# Remodelling a minibinder against a DUF892 family protein

The target was a DUF892 family protein from Micrococcaceae: MPHNTIDQMTLHRYLGEHLLGSESGLNHFKAAHHTWAGTAYADRFESLHRQVKDDQADLKRIMDRLGCRQRPLARLLAPVAKLAGHANPFNPLRMRKLAAAQVQLDVLTGLLNAKLRMWQTLLLMLPHDPRLDQALLQDLSHRAESQISQLKALSDETWPERFAPQEHENQEERRR

The starting binder had 79 residues: DDDDDADAMAEFEGLILKINRLVEDLTDEQFDEVAELAEAEVAQILADNPNVNSKDSFKKLADQVLEAFKKLVKEVAAQ

Structure prediction before any mutation:
């Protein structure tokens, strides 16, 4: 069976969609960092935001090595994005609304899992494309797994604020 | 309406996904042409809507941006 060439158009569209989704992820982690500022959780949300930002930078470098032209829709629409941010996505009452706050954490977990799948999919292509860096992709995969675990821990530790105010109050007392 | 449905960031995320679908089949040269023209159109739309302060006013602006991209993509792709 002859070797199959990786379809470059499909690969570039796939990576482009993930790059676009990573912008959404960064916006949501930035929102979470602001919501939890001044709490015992602040440094952990800030760390996740930084880690996801570093992963996006690595994705951009991988795309450059693959000759995948980045179509910077996020940069093109940045003035609109700023306007969306000024409509106060960081309202503490919104983040403390029961179902919406938990759904946002669930969506972030899904985005991190989608990113993990992207790294794993690129690892499958490793024998077919010498521009792919195995060590980098393995590290990115491990970083994504760690981020999923960290977000799960944060979600599990903060659930009482959304669903069980007495349980949240007990947790705050232990952390003081 | 519900504050969960009024999240301007969620509206923006929907907008950027819709625009991505409009441009994904363009060549790089076609994309560059659309992007250049759209930058001017987006600037004008923002200038015409200086008081966006709610989900509803943001949605109106986002719809204008989306329609501008639809028109530009059609014009550029019809070459």
């Amino acid at each position: 069976m002859p070797h199959n060439t990786i379809d470059q158009m499909t690969l570039h569209r796939y990576l482009g969609e993930h790059l676009l989704g990573s912008e959404s992820g960064l916006n949501h982690f930035k929102a979470a960092h602001h919501t939890w500022a001044g709490t015992a959780y602040a440094d952990r949300f800030e760390s996740l935001h930084r880690q996801v930002k570093d992963d996006q930078a690595d994705l951009k470098r991988i795309m450059d090595r693959l000759g995948c032209r980045q179509r910077p829709l996020a940069r093109l629409l940045a003035p609109v994005a700023k306007l969306a941010g000024h409509a106060n996505p960081f309202n503490p009452l919104r983040m403390r609304k029961l179902a919406a706050a938990q759904v946002q954490l669930d969506v972030l977990t899904g985005l991190l899992n989608a990113k993990l799948r992207m790294w794993q999919t690129l690892l499958l292509m490793l024998p077919h494309d010498p521009r792919l860096d195995q060590a980098l992709l393995q590290d990115l995969s491990h970083r994504a797994e760690s981020q999923i675990s960290q977000l799960k821990a944060l979600s599990d530790e903060t659930w009482p604020e959304r669903f069980a105010p007495q349980e949240h109050e007990n947790q705050e007392e232990r952390r003081r | 309406d519900d504050d969960d449905d009024a999240d301007a960031m969620a509206e923006f995320e929907g907008l950027i996904l819709k625009i991505n679908r409009l441009v994904e089949d363009l060549t790089d040269e076609q994309f560059d042409e659309v992007a250049e023209l759209a930058e001017a159109e987006v600037a004008q739309i923002l200038a015409d809507n200086p008081n966006v302060n709610s989900k509803d006013s943001f949605k109106k602006l986002a719809d204008q941006v989306l329609e501008a991209f639809k028109k530009l993509v059609k014009e550029v792709a019809a070459q």

The site was largely helical. The target offered a nonpolar stretch from L73 to A84, a neighbouring helix carrying R13, E17, L20 and S24, and a loop bearing R69 and R71. The binder met it with three helices and their connecting loops.

The structures and binding effects here, however believable, were computed and never measured. Each design made replacements in the best binder so far, which we will call the template.

## D to Q at position 28

This design came out behind in the prediction. In the binder's second helix, D28 had formed a salt bridge with target R71. Glutamine still lay against target R69, but the bridge disappeared, as did a neighbouring backbone hydrogen bond to R71. Losing the charge plausibly contributed.

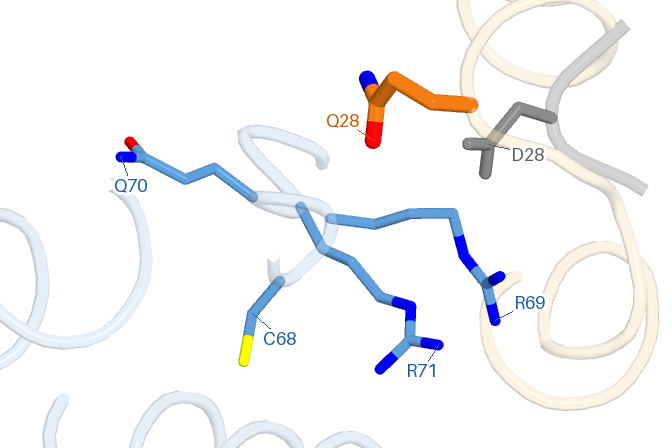
D to Q at position 28 near target R69 and R71, with the old side chain gray, the new one orange and target residues blue. These views use one predicted model apiece and draw its polar contacts as dashes; only those that persist from model to model count as bonds in the text.

## F to T at position 12, E to Y at 24, T to W at 27

Together these were inferior by the score. In the first helix, threonine gave up phenylalanine's contacts with target L77, V80 and A81, while tyrosine traded an acid near target E17 for a hydrogen bond to target R13's backbone. The loop tryptophan lost the backbone bond to target R71. The binder also shifted, leaving no single culprit.

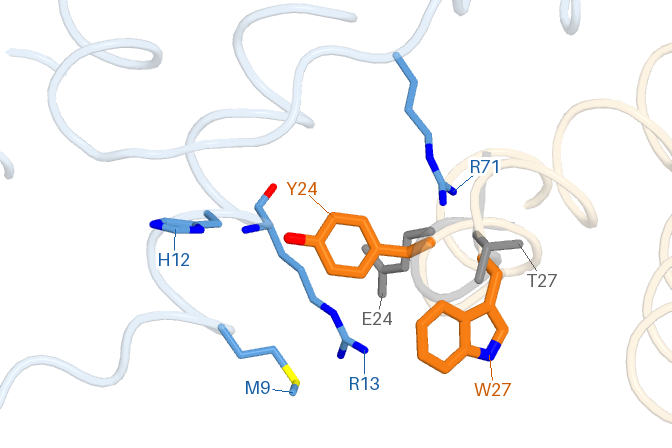
Y24 and W27 near target R13 and R71, with the old binder overlaid on the new pose.

## D to S at position 7, E to D at 13, I to A at 16, F to Y at 58

The prediction put this combination behind. Binder I16 had reached target L20, L73, A74 and L77; alanine kept only L77, a possible cost. Aspartate 13 retained its hydrogen bonds, and position 7 stayed clear of the target. As the binder moved, tyrosine in the third helix kept target L83 but exchanged V80 and A84 for A87.

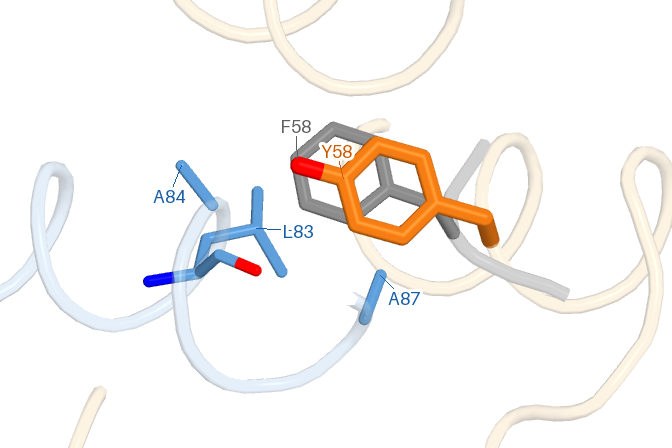
F to Y at position 58 near target L83, A84 and A87, with the old binder overlaid on the new pose.

## L to F at position 17, I to V at 19, N to T at 53

This design was superior by the score and became the template. In the first helix, leucine had only grazed target L20, whereas the broader phenylalanine ring settled against it, perhaps explaining the gain. Valine kept target L77 but released L73, and the loop threonine brushed target A87.

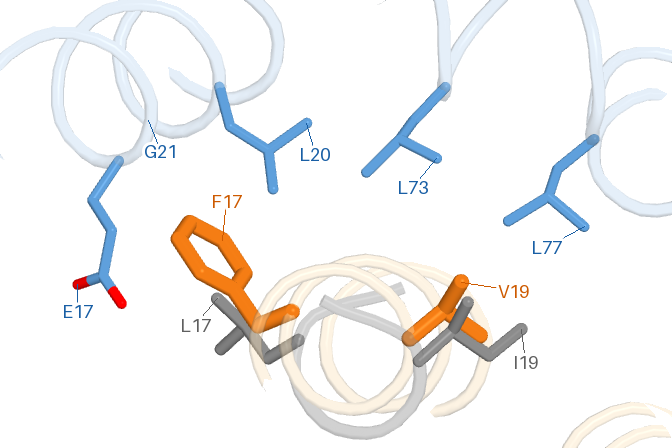
The replacements at 17 and 19 near target L20, L73 and L77.

## F to N at position 12, V to T at 23, V to I at 42, F to Y at 58

These came out ahead in the prediction, and all were carried forward. Asparagine kept only target A81 of the old ring's partners. Threonine preserved the backbone bond to target R71 but lost L73. Isoleucine, in the second helix, skimmed target L76, L77, P79 and V80, and this time tyrosine retained phenylalanine's contacts. Binder L15 now reached target L77, and binder A35 and E39 reached L76, so redistributed packing may have helped.

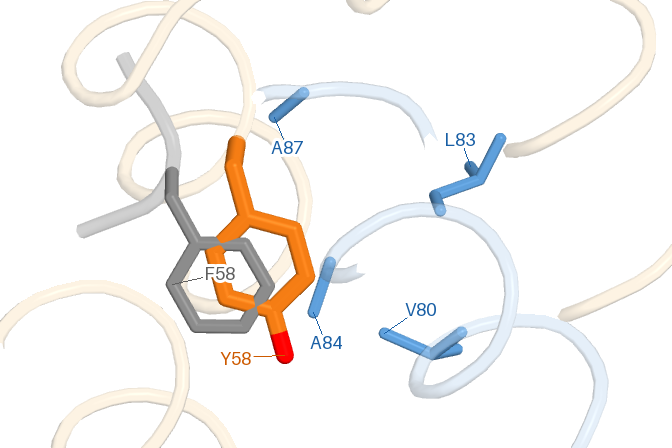
F to Y at position 58 beside target V80, L83, A84 and A87.

## M to Y at position 9, L to F at 15, Y to V at 58

This design fell far behind in the prediction. Binder M9 had lacked a stable partner, L15 had rested on target L77, and Y58 had covered target V80, L83 and A84. No reliable arrangement of the complex emerged, so the cause remained uncertain.

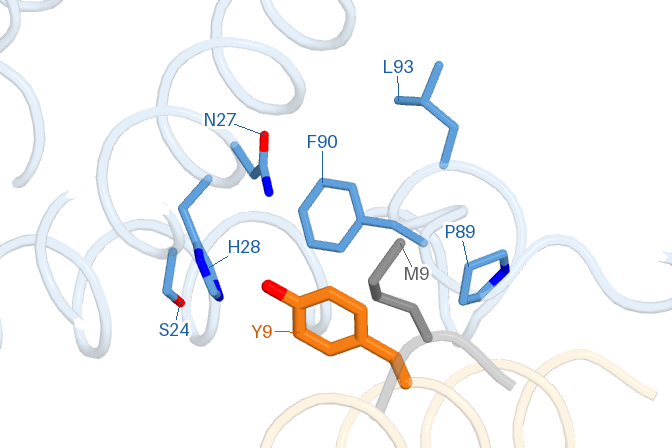
M to Y at position 9 near target S24, N27 and H28.

## A to L at position 6, L to F at 15, D to H at 28

By the score, these were inferior. Leucine made only glancing contacts, and phenylalanine added target V80 to L77. Histidine reduced the salt bridge with target R71 to a hydrogen bond, and binder A35 and E39 left target L76. Those losses may have outweighed the added packing.

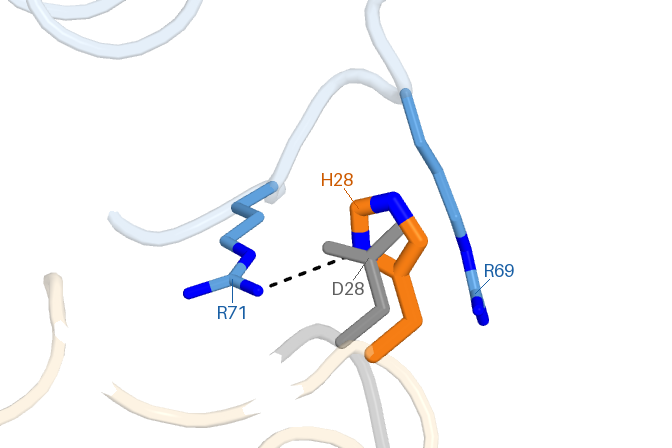
D to H at position 28 beside target R69 and R71.

## F to V at position 31

This single replacement was far inferior by the score. Valine, in the second helix, touched the same target residues as phenylalanine: R71, P72 and L73. However, the first helix lost contacts with target L73 and L77. The large ring probably helped seat the surrounding interface.

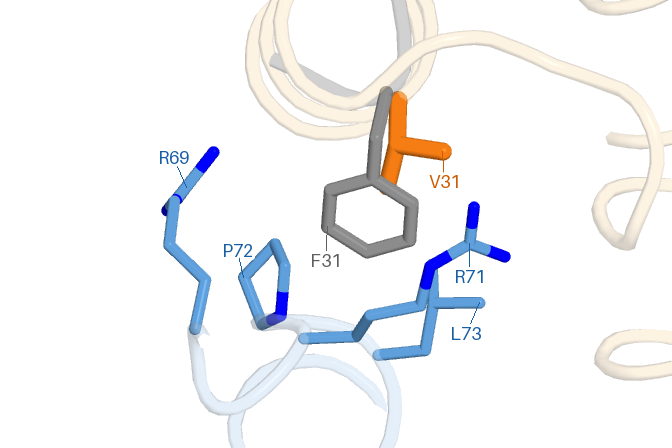
F to V at position 31 beside target R71, P72 and L73.

## L to V at position 26

The design came out level in the prediction, and the template stayed. This loop residue bonded to target R71 through the backbone both before and after, which may explain why a smaller side chain was tolerated.

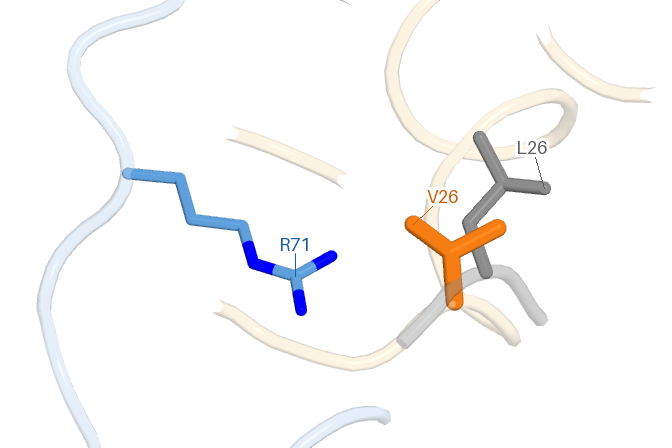
L to V at position 26 beside target R71.

## D to A at position 5, A to L at 8, F to M at 31, S to W at 54

These came out behind in the prediction. Alanine traded a hydrogen bond to target N88 for contact with F90, leucine settled on target A84 and A87, and the loop tryptophan found no lasting partner. Methionine only brushed target R71 and L73, while binder L26 and D28 lost their bonds to R71. Weakening that region may have cancelled any gains.

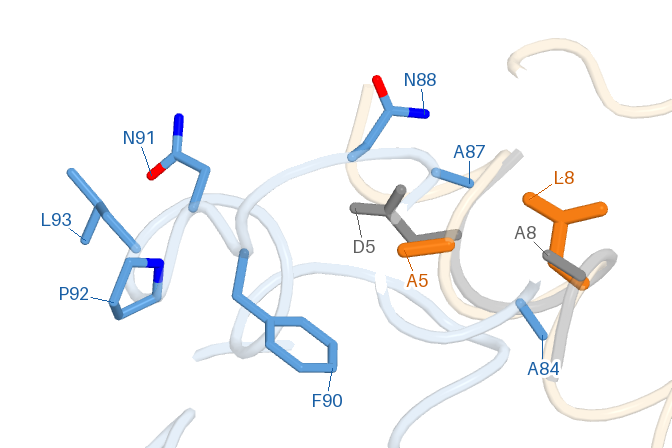
The replacements at 5 and 8 near target A84, A87, N88 and F90.

## E to H at position 39

Histidine proved inferior by the score. Glutamate in the second helix had lain against target L76, presumably through its methylene groups. The less flexible ring hardly reached it, and binder A35 also lost L76, suggesting a poorer fit.

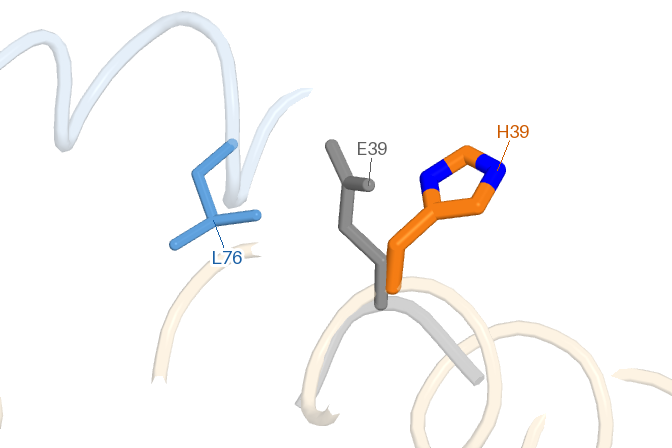
E to H at position 39 beside target L76.

## D to E at position 28

The longer acid came out behind in the prediction. It kept the salt bridge to target R71 and added one to R69, but binder A35 and L46 lost target L76 and L83, respectively. Charge alone seemed insufficient; aspartate's short reach may have positioned the second helix better.

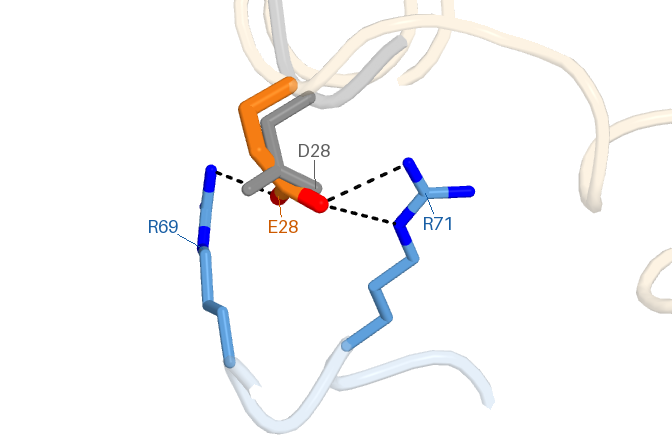
D to E at position 28 between target R69 and R71.

## M to W at position 9

Tryptophan was superior by the score and entered the template. Where methionine had made no lasting contact, the broad indole lay against target L20, E23 and S24, and binder I16 gained target A74. Covering this extra surface probably supplied the advantage.

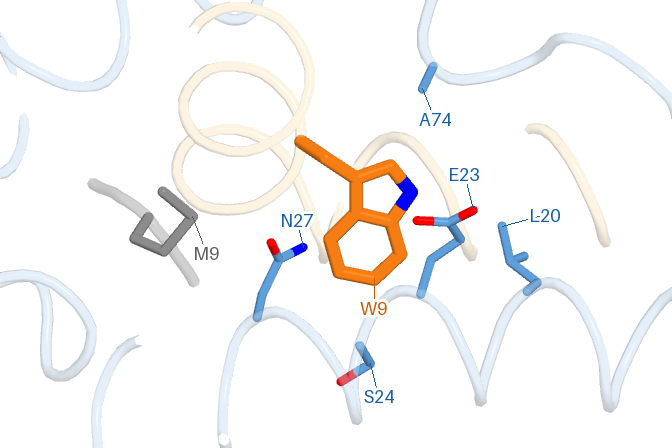
M to W at position 9 near target L20, E23 and S24, with the old binder overlaid on the new pose.

## D to E at position 32

The prediction placed this design behind. Both acids formed a salt bridge from the second helix to target R69, so the contacts left the result unexplained.

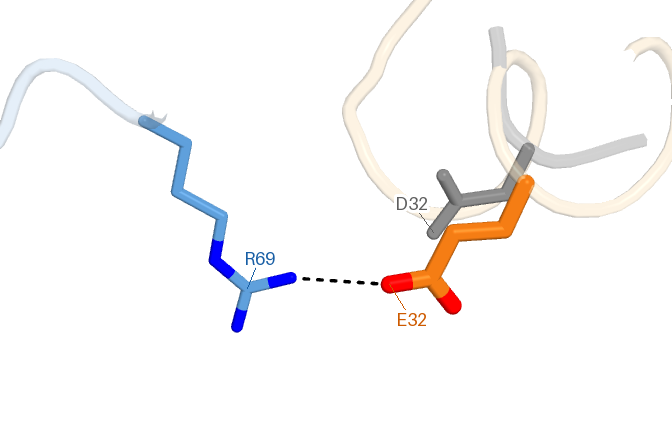
D to E at position 32 beside target R69.

## E to A at position 11, D to S at 63, V to T at 65

This design was about equal by the score and was not kept. Alanine exchanged a hydrogen bond to target N91 for a backbone bond to N88 and contact with G85. In the third helix, position 63 remained unengaged and 65 still grazed target L77 and V80. Gains and losses elsewhere may have balanced.

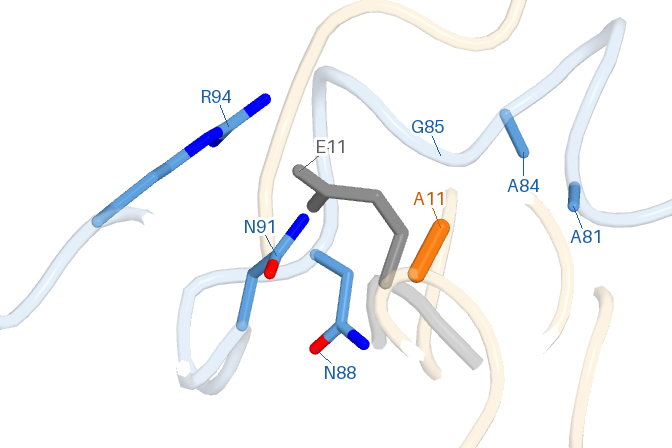
E to A at position 11 near target G85, N88 and N91.

## E to Q at position 11, D to L at 28, F to M at 69

These came out far behind in the prediction. Glutamine lost the hydrogen bond to target N91, and leucine touched target R69 and R71 without a charge to pair with them. In the third helix, F69 had covered target L76 and L77, but methionine merely skimmed L76. Any of these could have contributed.

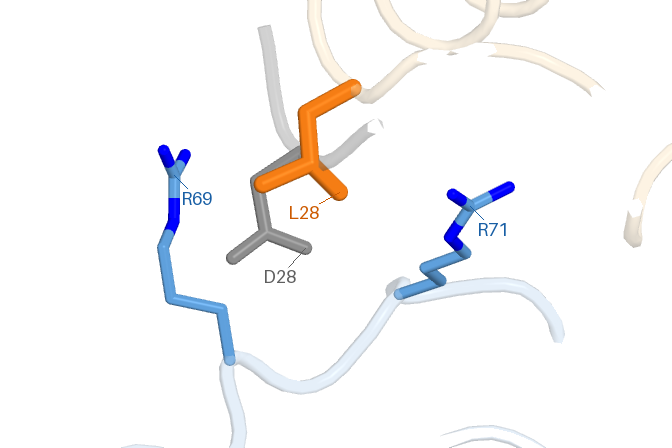
D to L at position 28 beside target R69 and R71.

## F to I at position 17

Isoleucine was far inferior by the score. The binder's phenylalanine had rested on target L20 and S24, while isoleucine made no lasting contact. Together with leucine's earlier marginal contact, this suggested that the position needed a ring's reach.

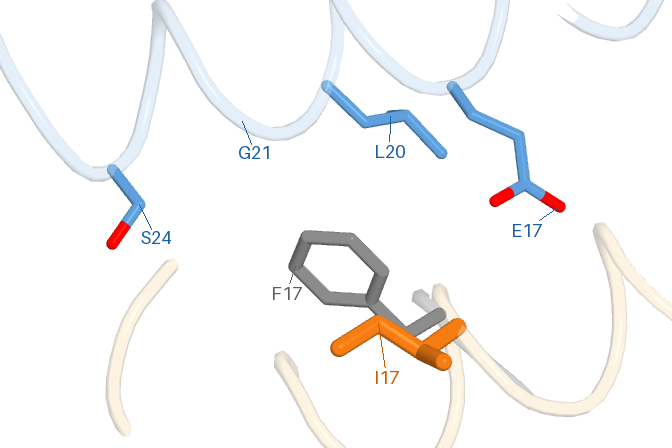
F to I at position 17 near target L20 and S24.

## The resulting binder and its site

The best design, made by adding W9, came out far ahead of the start in the prediction, with a confidently modelled interface: DDDDDADAWAENEGLIFKVNRLTEDLTDEQFDEVAELAEAEIAQILADNPNVTSKDSYKKLADQVLEAFKKLVKEVAAQ

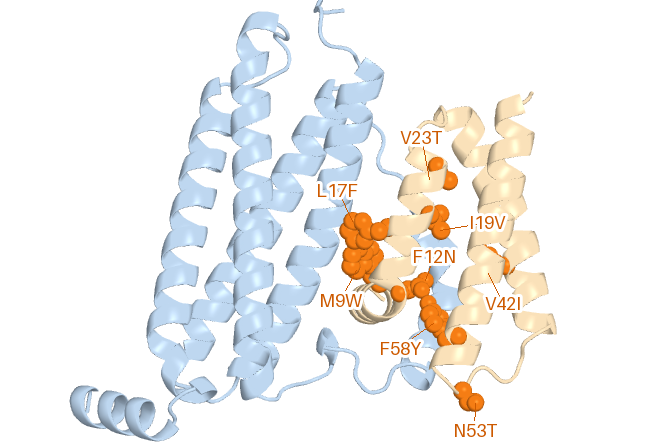
The final complex, with the target pale blue, the binder pale orange and side chains differing from the start as orange spheres.

The predictions favored large aromatic side chains at binder positions 9, 17 and 31: W9 and F17 over target L20 and S24, and F31 against target R71, P72 and L73. Single replacements supported all three. Binder L15, I16, Y58 and F69 covered the target's nonpolar stretch, although their roles were tested only in combinations.

Beside target R69 and R71, the predictions preferred short acids, D28 and D32, with backbone hydrogen bonds from the preceding loop, where position 26 tolerated valine. They also preferred glutamate to histidine at binder position 39, against target L76. The replacements to avoid, by these predictions, were those that shrank the rings at 17 and 31, neutralized D28, or lengthened either aspartate.